Q: The target is a bacterial Uma2 family endonuclease, with this sequence: MVTTRQRPDAGSEPRAKLTYEDYAKTPDDERWELIDGELIPMASPTVPHQRVDARLGYEFVRLVKQGLGEVFHSIDVVLSPHNTFRPDLIFVSSERADIITHANIQGAPDLVVEIRSPSTAGLDEVTKRELYERYGVPEYWLADPEAQTVTVLILGEDGYEVVGIYAKSDTLTSPTLEGFSIDLSEIFM

The starting design is a 63-residue minibinder: MPSFIREFLRRRRRRALRREIFKLGMRIEELEVQDVLTEEQEREYKEAKRRNRAVRKMLREMR

The two are predicted to dock like this:
């Protein structure tokens, strides 16, 4: 598969990495992420992916109703001039509401969820995980609709540490969002 | 009113540390994309990575 489909600046001249300005020029009907200055096409979501996304998002509404923050699906998260991601789901605490702008999120969320799909395996997962680590995202979840698991990682001194691998029969507890737990049988029904 | 003040100051400190990690991340990225670093830049890179680890530790301990 070609990864460079109609980039805005597929230039005839040698250039440094692409920026958010280049990303913002992409057509509205195309779905891209900007990863280390390169435009990477987003996979089309599958039905299992969308179910997990919606059901997890519903659980985060409890925190929103408590005034503890906001949850977003697939919104632009600008981490640097060369990195703009669209995680499946993010949570931004009320303490850090200043990163929320009208158009996008300008900074590292408090929690990022990525939901695995058949077409996203491999390199992009590793690169995104490393960049979330670099910019200080405290909690990162990798949900796998096929395996029916959620892996929870937290940022430690030496990088992300896996603190739990939760299956459908388990209750997931967030290490950084106090009192927040999810019955995964509700997610993977 | 020490408990409300302590919590307010703790939240301020956490926000400052999160902002520092973010700035360190940007500087680390800037240095990593260069083919060659000067001696000063190489020292700055190592210091930024060390500080980043220290701030991560502080944030984890504040939870």
């Amino acid at each position: 598969m070609v990864t460079t489909r109609q980039r805005p600046d597929a230039g005839s001249e040698p250039r440094a990495k692409l920026t958010y300005e280049d990303y913002a020029k992409t057509p509205d009907d195309e779905r891209w992420e900007l990863i280390d200055g390169e435009l990477i096409p987003m996979a089309s979501p599958t039905v299992p992916h969308q179910r997990v996304d919606a059901r997890l998002g519903y659980e985060f509404v409890r925190l929103v109703k408590q005034g503890l923050g906001e949850v977003f699906h697939s919104i632009d998260v600008v981490l640097s001039p060369h990195n703009t991601f669209r995680p499946d789901l993010i949570f931004v605490s009320s303490e850090r509401a200043d990163i929320i702008t009208h158009a996008n999120i300008q900074g590292a969320p408090d929690l990022v969820v990525e939901i695995r799909s058949p077409s996203t395996a491999g390199l992009d997962e590793v690169t995104k995980r490393e960049l979330y680590e670099r910019y200080g995202v405290p909690e990162y979840w990798l949900a796998d609709p096929e395996a029916q698991t959620v892996t929870v990682l937290i940022l430690g001194e030496d990088g992300y540490e896996v603190v739990g691998i939760y299956a459908k029969s388990d209750t997931l507890t967030s290490p950084t969002l106090e009192g927040f737990s999810i019955d995964l049988s509700e997610i993977f029904m | 009113m020490p408990s409300f003040i302590r919590e307010f100051l703790r939240r301020r400190r956490r926000r400052a540390l999160r902002r520092e990690i973010f700035k360190l991340g940007m500087r680390i990225e800037e240095l990593e994309v260069q083919d060659v670093l000067t001696e000063e830049q190489e020292r700055e890179y190592k210091e930024a990575k060390r500080r980043n680890r220290a701030v991560r530790k502080m944030l984890r301990e504040m939870r």

How does it sit on the target?

A: Every structure here is a prediction, and every change in binding reflects how a model rates that variant's interface, not a measurement. The binder presents two helices. On the first, its R18 reaches target D110, its F22 rests against target L79 and Y135, and its E29 hydrogen-bonds to target S80, N83 and Y135. On the second, its R53, R56 and R60 form salt bridges with an acidic patch made of target E133, E157, D158 and E161.

Q: What does the binder substitution R11T do?

A: It brings a large predicted loss. Binder R11, on the first helix, lies against target E95, and the mutant cannot be placed reliably. Threonine may be too short to reach, and it also suits helices less well.

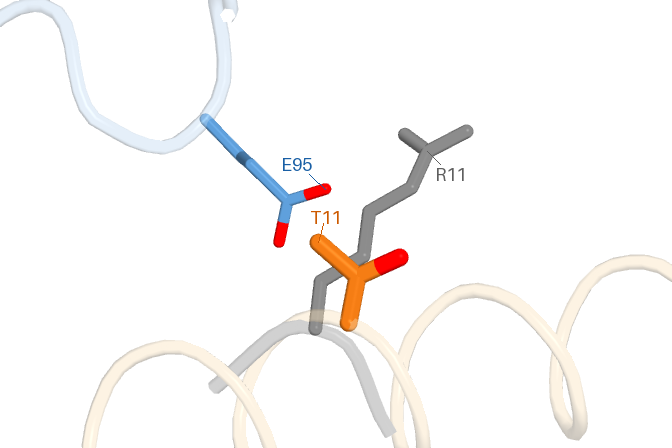
R11T beside target E95, with the old side chain gray, the new one orange and target residues blue. In every panel, a dashed line is a polar contact in that particular model; only those that persist from model to model count as bonds in the text.

Q: What about M26I with K57R?

A: The pair is favored by the calculation and becomes the best design so far. On the first helix, isoleucine keeps methionine's contact with target Y135 and adds target S80. On the second, arginine forms a salt bridge with target E157, which lysine only leaned against. Either substitution, or both, could be responsible.

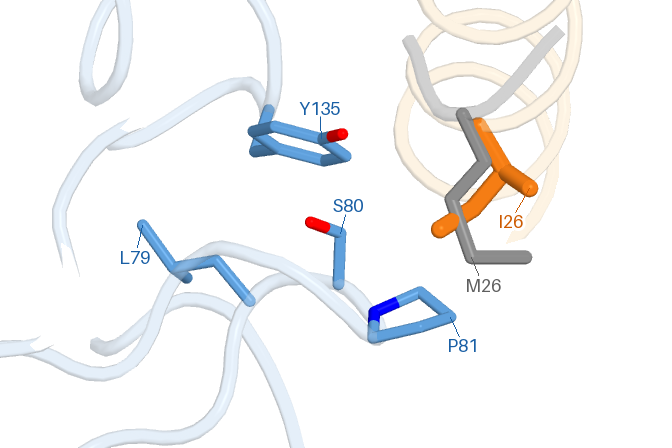
M26I with target L79, S80, P81 and Y135.

Q: How does R53L fare?

A: It is strongly disfavored by the calculation. Binder R53 pairs with target E157 and D158, whereas the leucine mutant has no dependable placement. A hydrophobic side chain probably cannot replace a positive charge beside this acidic loop.

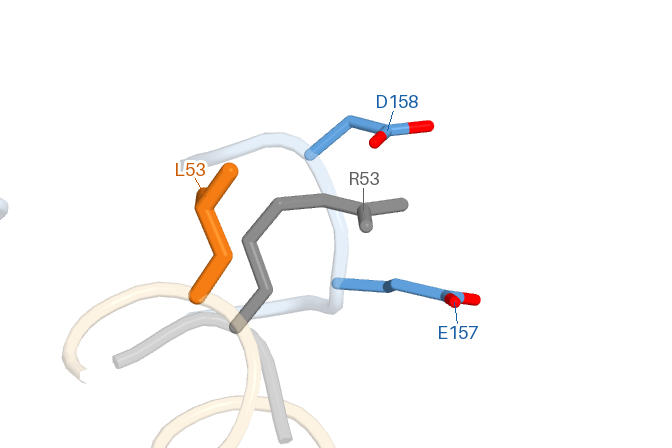
R53L with target E157 and D158.

Q: And R53W at the same position?

A: Predicted binding is again sharply reduced, and the binder's placement is uncertain. Tryptophan offers bulk but no salt bridge to target E157 or D158, which suggests that size alone does not serve here.

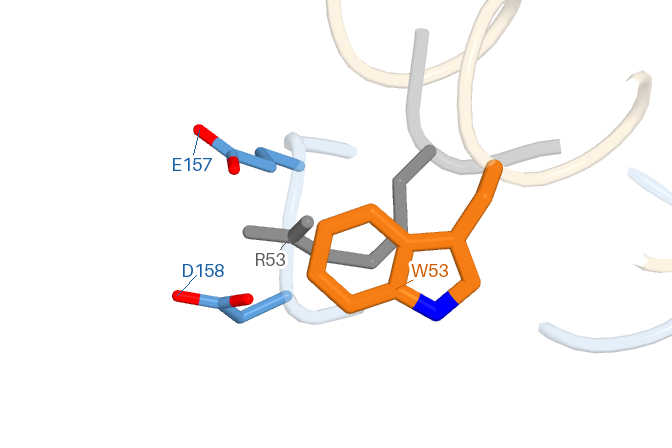
R53W with target E157 and D158.

Q: What happens with R56E?

A: It is computed to be very unfavorable. Binder R56, on the second helix, pairs with target E133 and lies along target L155, G156 and E157. The mutant's contacts are unresolved, but glutamate would plausibly be repelled by these acidic neighbors.

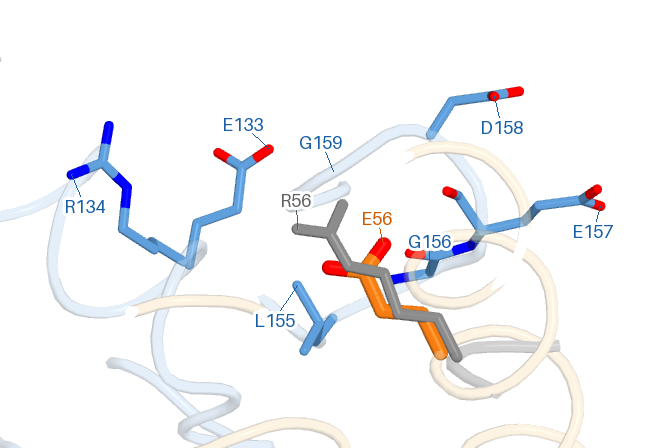
R56E laid onto the earlier design's pose, near target E133, L155, E157 and D158.

Q: What does I21F do?

A: This mutant underperforms badly in silico. Binder I21, on the first helix, nestles against target Y135 and G136. No trustworthy complex emerges with phenylalanine, perhaps because its ring needs more room than this spot allows.

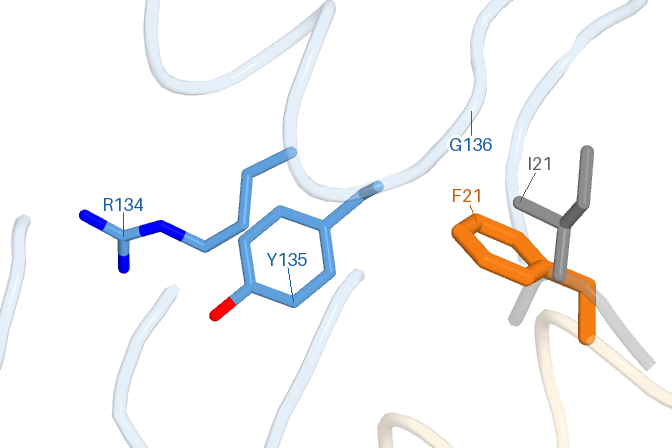
I21F with target R134, Y135 and G136.

Q: How about V33L, R57K and R60K together?

A: Predicted binding is essentially unchanged, so none is carried forward. Binder V33 only grazes target R7 and K17, while leucine settles against target K17 and H82. Binder K57 still touches target E157 but loses the salt bridge, and binder K60 keeps the bridge to target E161 but leaves target I154. These effects may be small or may cancel.

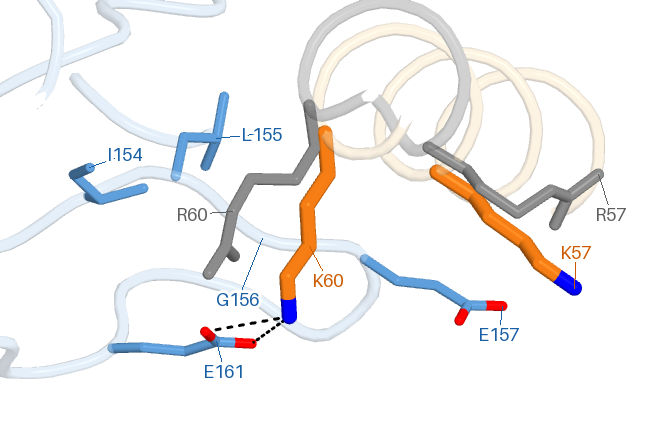
R60K and R57K near target I154, E157 and E161.

Q: What comes of G25D?

A: A large predicted loss. Binder G25, on the first helix, just brushes target R134 and Y135, and the mutant finds no reliable fit. Although aspartate could in principle pair with arginine, there may be too little space for it, and burying a charge is costly.

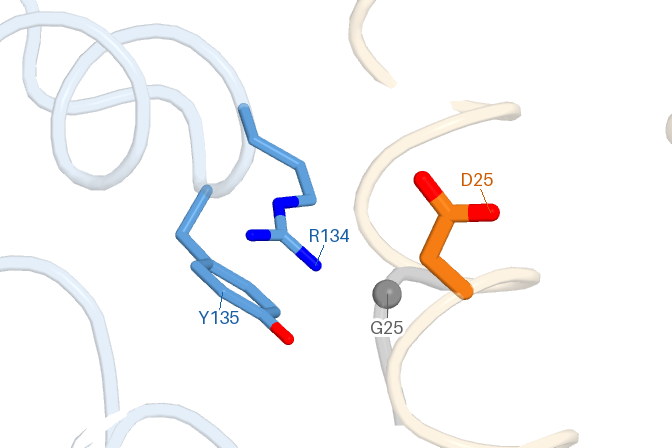
G25D with target R134 and Y135.

Q: And E29V?

A: The calculation strongly disfavors it. Binder E29 hydrogen-bonds to target S80, N83 and Y135, which valine's side chain cannot do. The mutant's placement is uncertain, but losing that polar network is a likely cause.

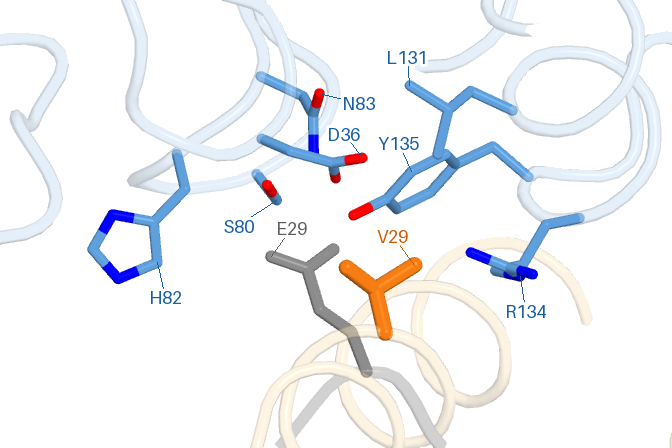
E29V near target S80, H82, N83 and Y135.

Q: What does R56K give?

A: It outperforms the best design so far in silico and is carried forward. Arginine's salt bridge with target E133 gives way to a hydrogen bond from lysine to that residue's backbone. Contact with target L155 remains, while target G156 and E157 drop away. Given the glutamate result, positive charge seems to matter here, though the contacts do not explain lysine's advantage.

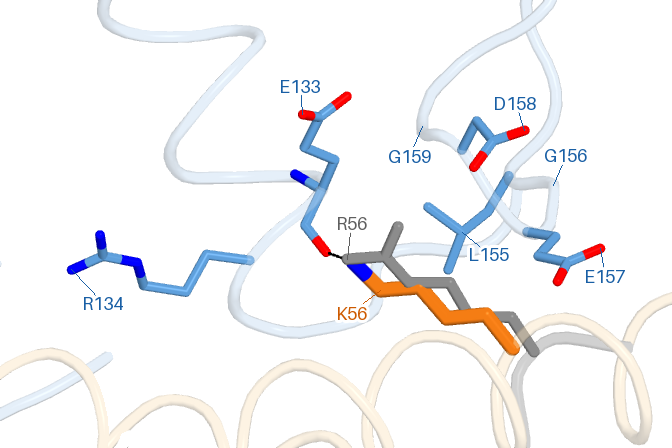
R56K near target E133, L155, G156 and E157.

Q: How does I26W compare?

A: It is computed to be about neutral, so isoleucine stays. Binder I26 touches target S80 and Y135, whereas tryptophan lies against target V78, S80 and P81, and the binder shifts. Its R18 trades bonds with target A108, P109 and D110 for a salt bridge with target E95, and its R15 meets target D98. The ring seems to be accommodated by exchanging contacts.

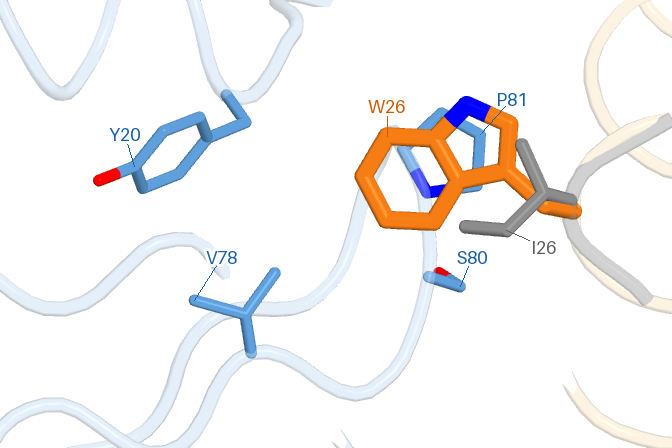
I26W with target Y20, V78, S80 and P81, the old binder laid onto the new pose.

Q: What about E29R, E32D and R63G together?

A: Predicted binding is greatly reduced, with no dependable arrangement of the chains. Beforehand, binder E29 bonds to target S80, N83 and Y135, binder E32 pairs with target R134, and the binder's terminal R63 touches target T176 and bonds to the backbone of target L155. The valine result makes E29R a suspect, but the three effects cannot be separated.

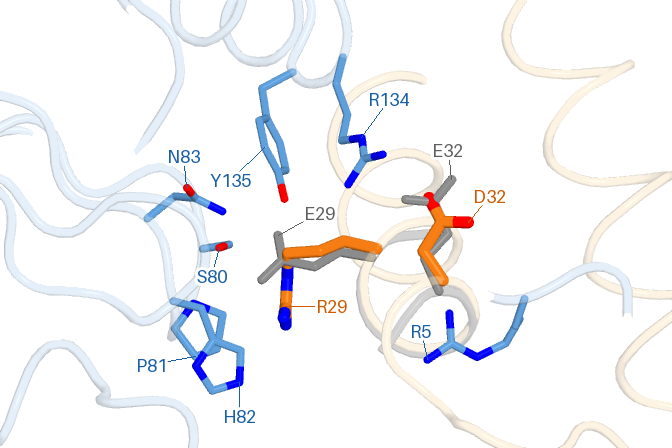
E29R and E32D laid onto the earlier design's pose, near target S80, N83, R134 and Y135.

Q: What is the effect of R18K?

A: It is computed to be highly unfavorable. Binder R18 pairs with target D110, bonds to the backbone of target A108 and P109, and lies against target P138 and the like-charged R96. The mutant cannot be positioned with confidence. Lysine may keep the repulsion while failing to reproduce arginine's hydrogen bonds.

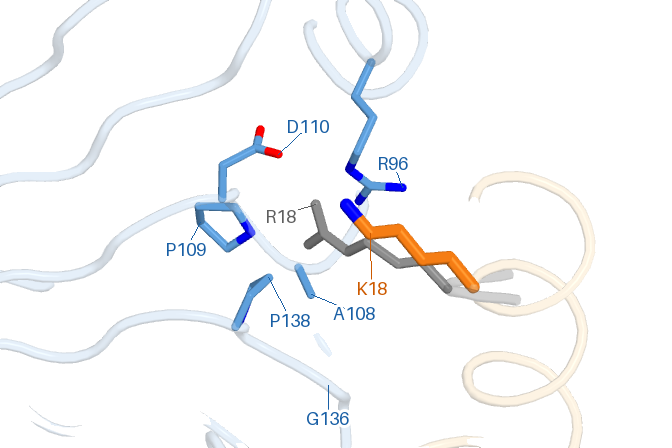
R18K laid onto the earlier design's pose, near target R96, A108, P109 and D110.

Q: And R18M?

A: A large predicted gain makes this the best design so far. Methionine gives up arginine's polar bonds and fits against target R96, D110 and P138. Binder R14 now supplies the salt bridge to target D110, while binder R15 touches target R96 and bonds to the backbone of target E95. Unlike lysine, methionine removes the positive charge beside target R96, which probably helps while preserving the packing.

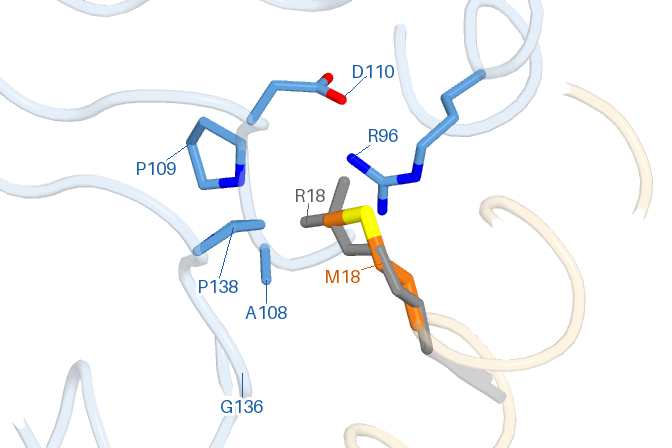
R18M near target R96, D110 and P138.

Q: What do E7K, T38S and N52H do together?

A: Predicted binding is improved, and all three are kept. Binder positions 7 and 38 make no lasting target contact before or after. Binder N52, on the second helix, makes none either, but histidine rests against target R134 and bonds to its backbone. Binder K56 also moves its backbone hydrogen bond from target E133 to target E157. Histidine is a plausible contributor, though no mutant isolates it.

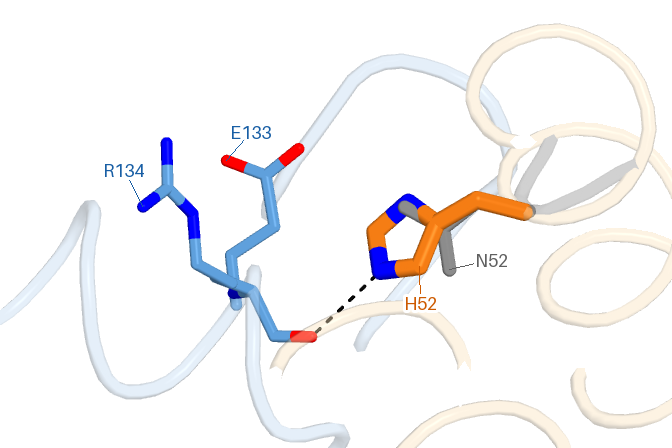
N52H with target E133 and R134.

Q: How does I21V fare?

A: The calculation finds little difference, so isoleucine remains. Both side chains touch target G136. Set beside the phenylalanine result, this suggests the site tolerates trimming better than enlargement.

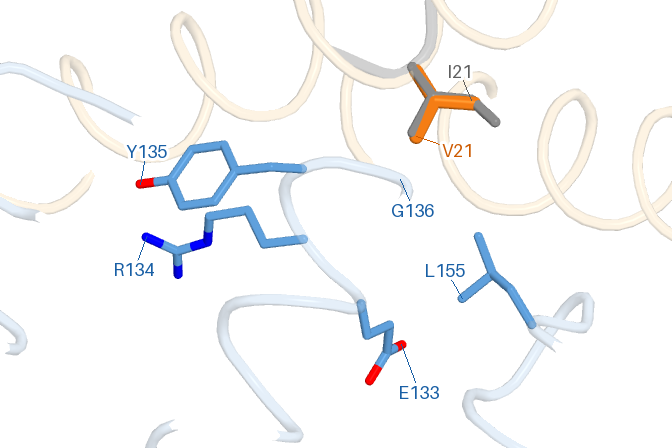
I21V near target R134, Y135 and G136.

Q: Which design is best overall?

A: The one carrying E7K, R18M, M26I, T38S, N52H, R56K and K57R, which far outperforms the start in silico and has a confidently predicted interface: MPSFIRKFLRRRRRRALMREIFKLGIRIEELEVQDVLSEEQEREYKEAKRRHRAVKRMLREMR

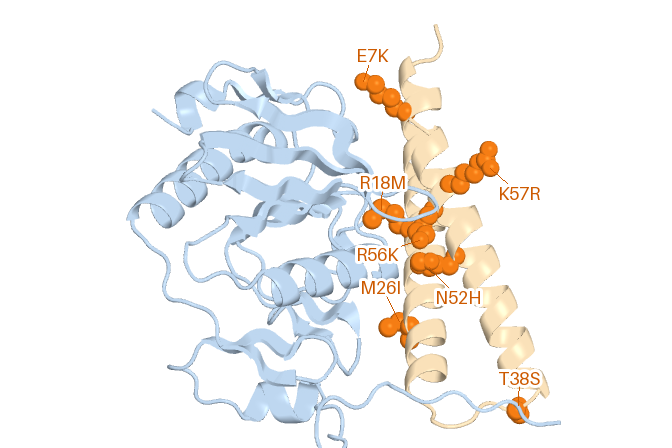
The whole final complex, with the target pale blue, the binder pale orange and side chains that differ from the start as orange spheres.

Q: What does this target want from a binder?

A: On the binder's first helix, the predictions favor a hydrophobic strip of M18, I21, F22 and I26 against target P138, G136, Y135 and L79, with a compact side chain at binder position 21 and glycine at 25. Polar contacts flank it: binder E29 bonds to target S80, N83 and Y135, while binder R10, R14, R15 and E32 pair with target E178, D110, D98 and R134, respectively.

On the second helix, they favor positive charge facing target E133, E157, D158 and E161, supplied by binder R53, K56, R57 and R60, with binder H52 against target R134.

They disfavor threonine at binder position 11, lysine at 18, phenylalanine at 21, aspartate at 25, loss of the glutamate at 29, hydrophobic replacements at 53 and a negative charge at 56.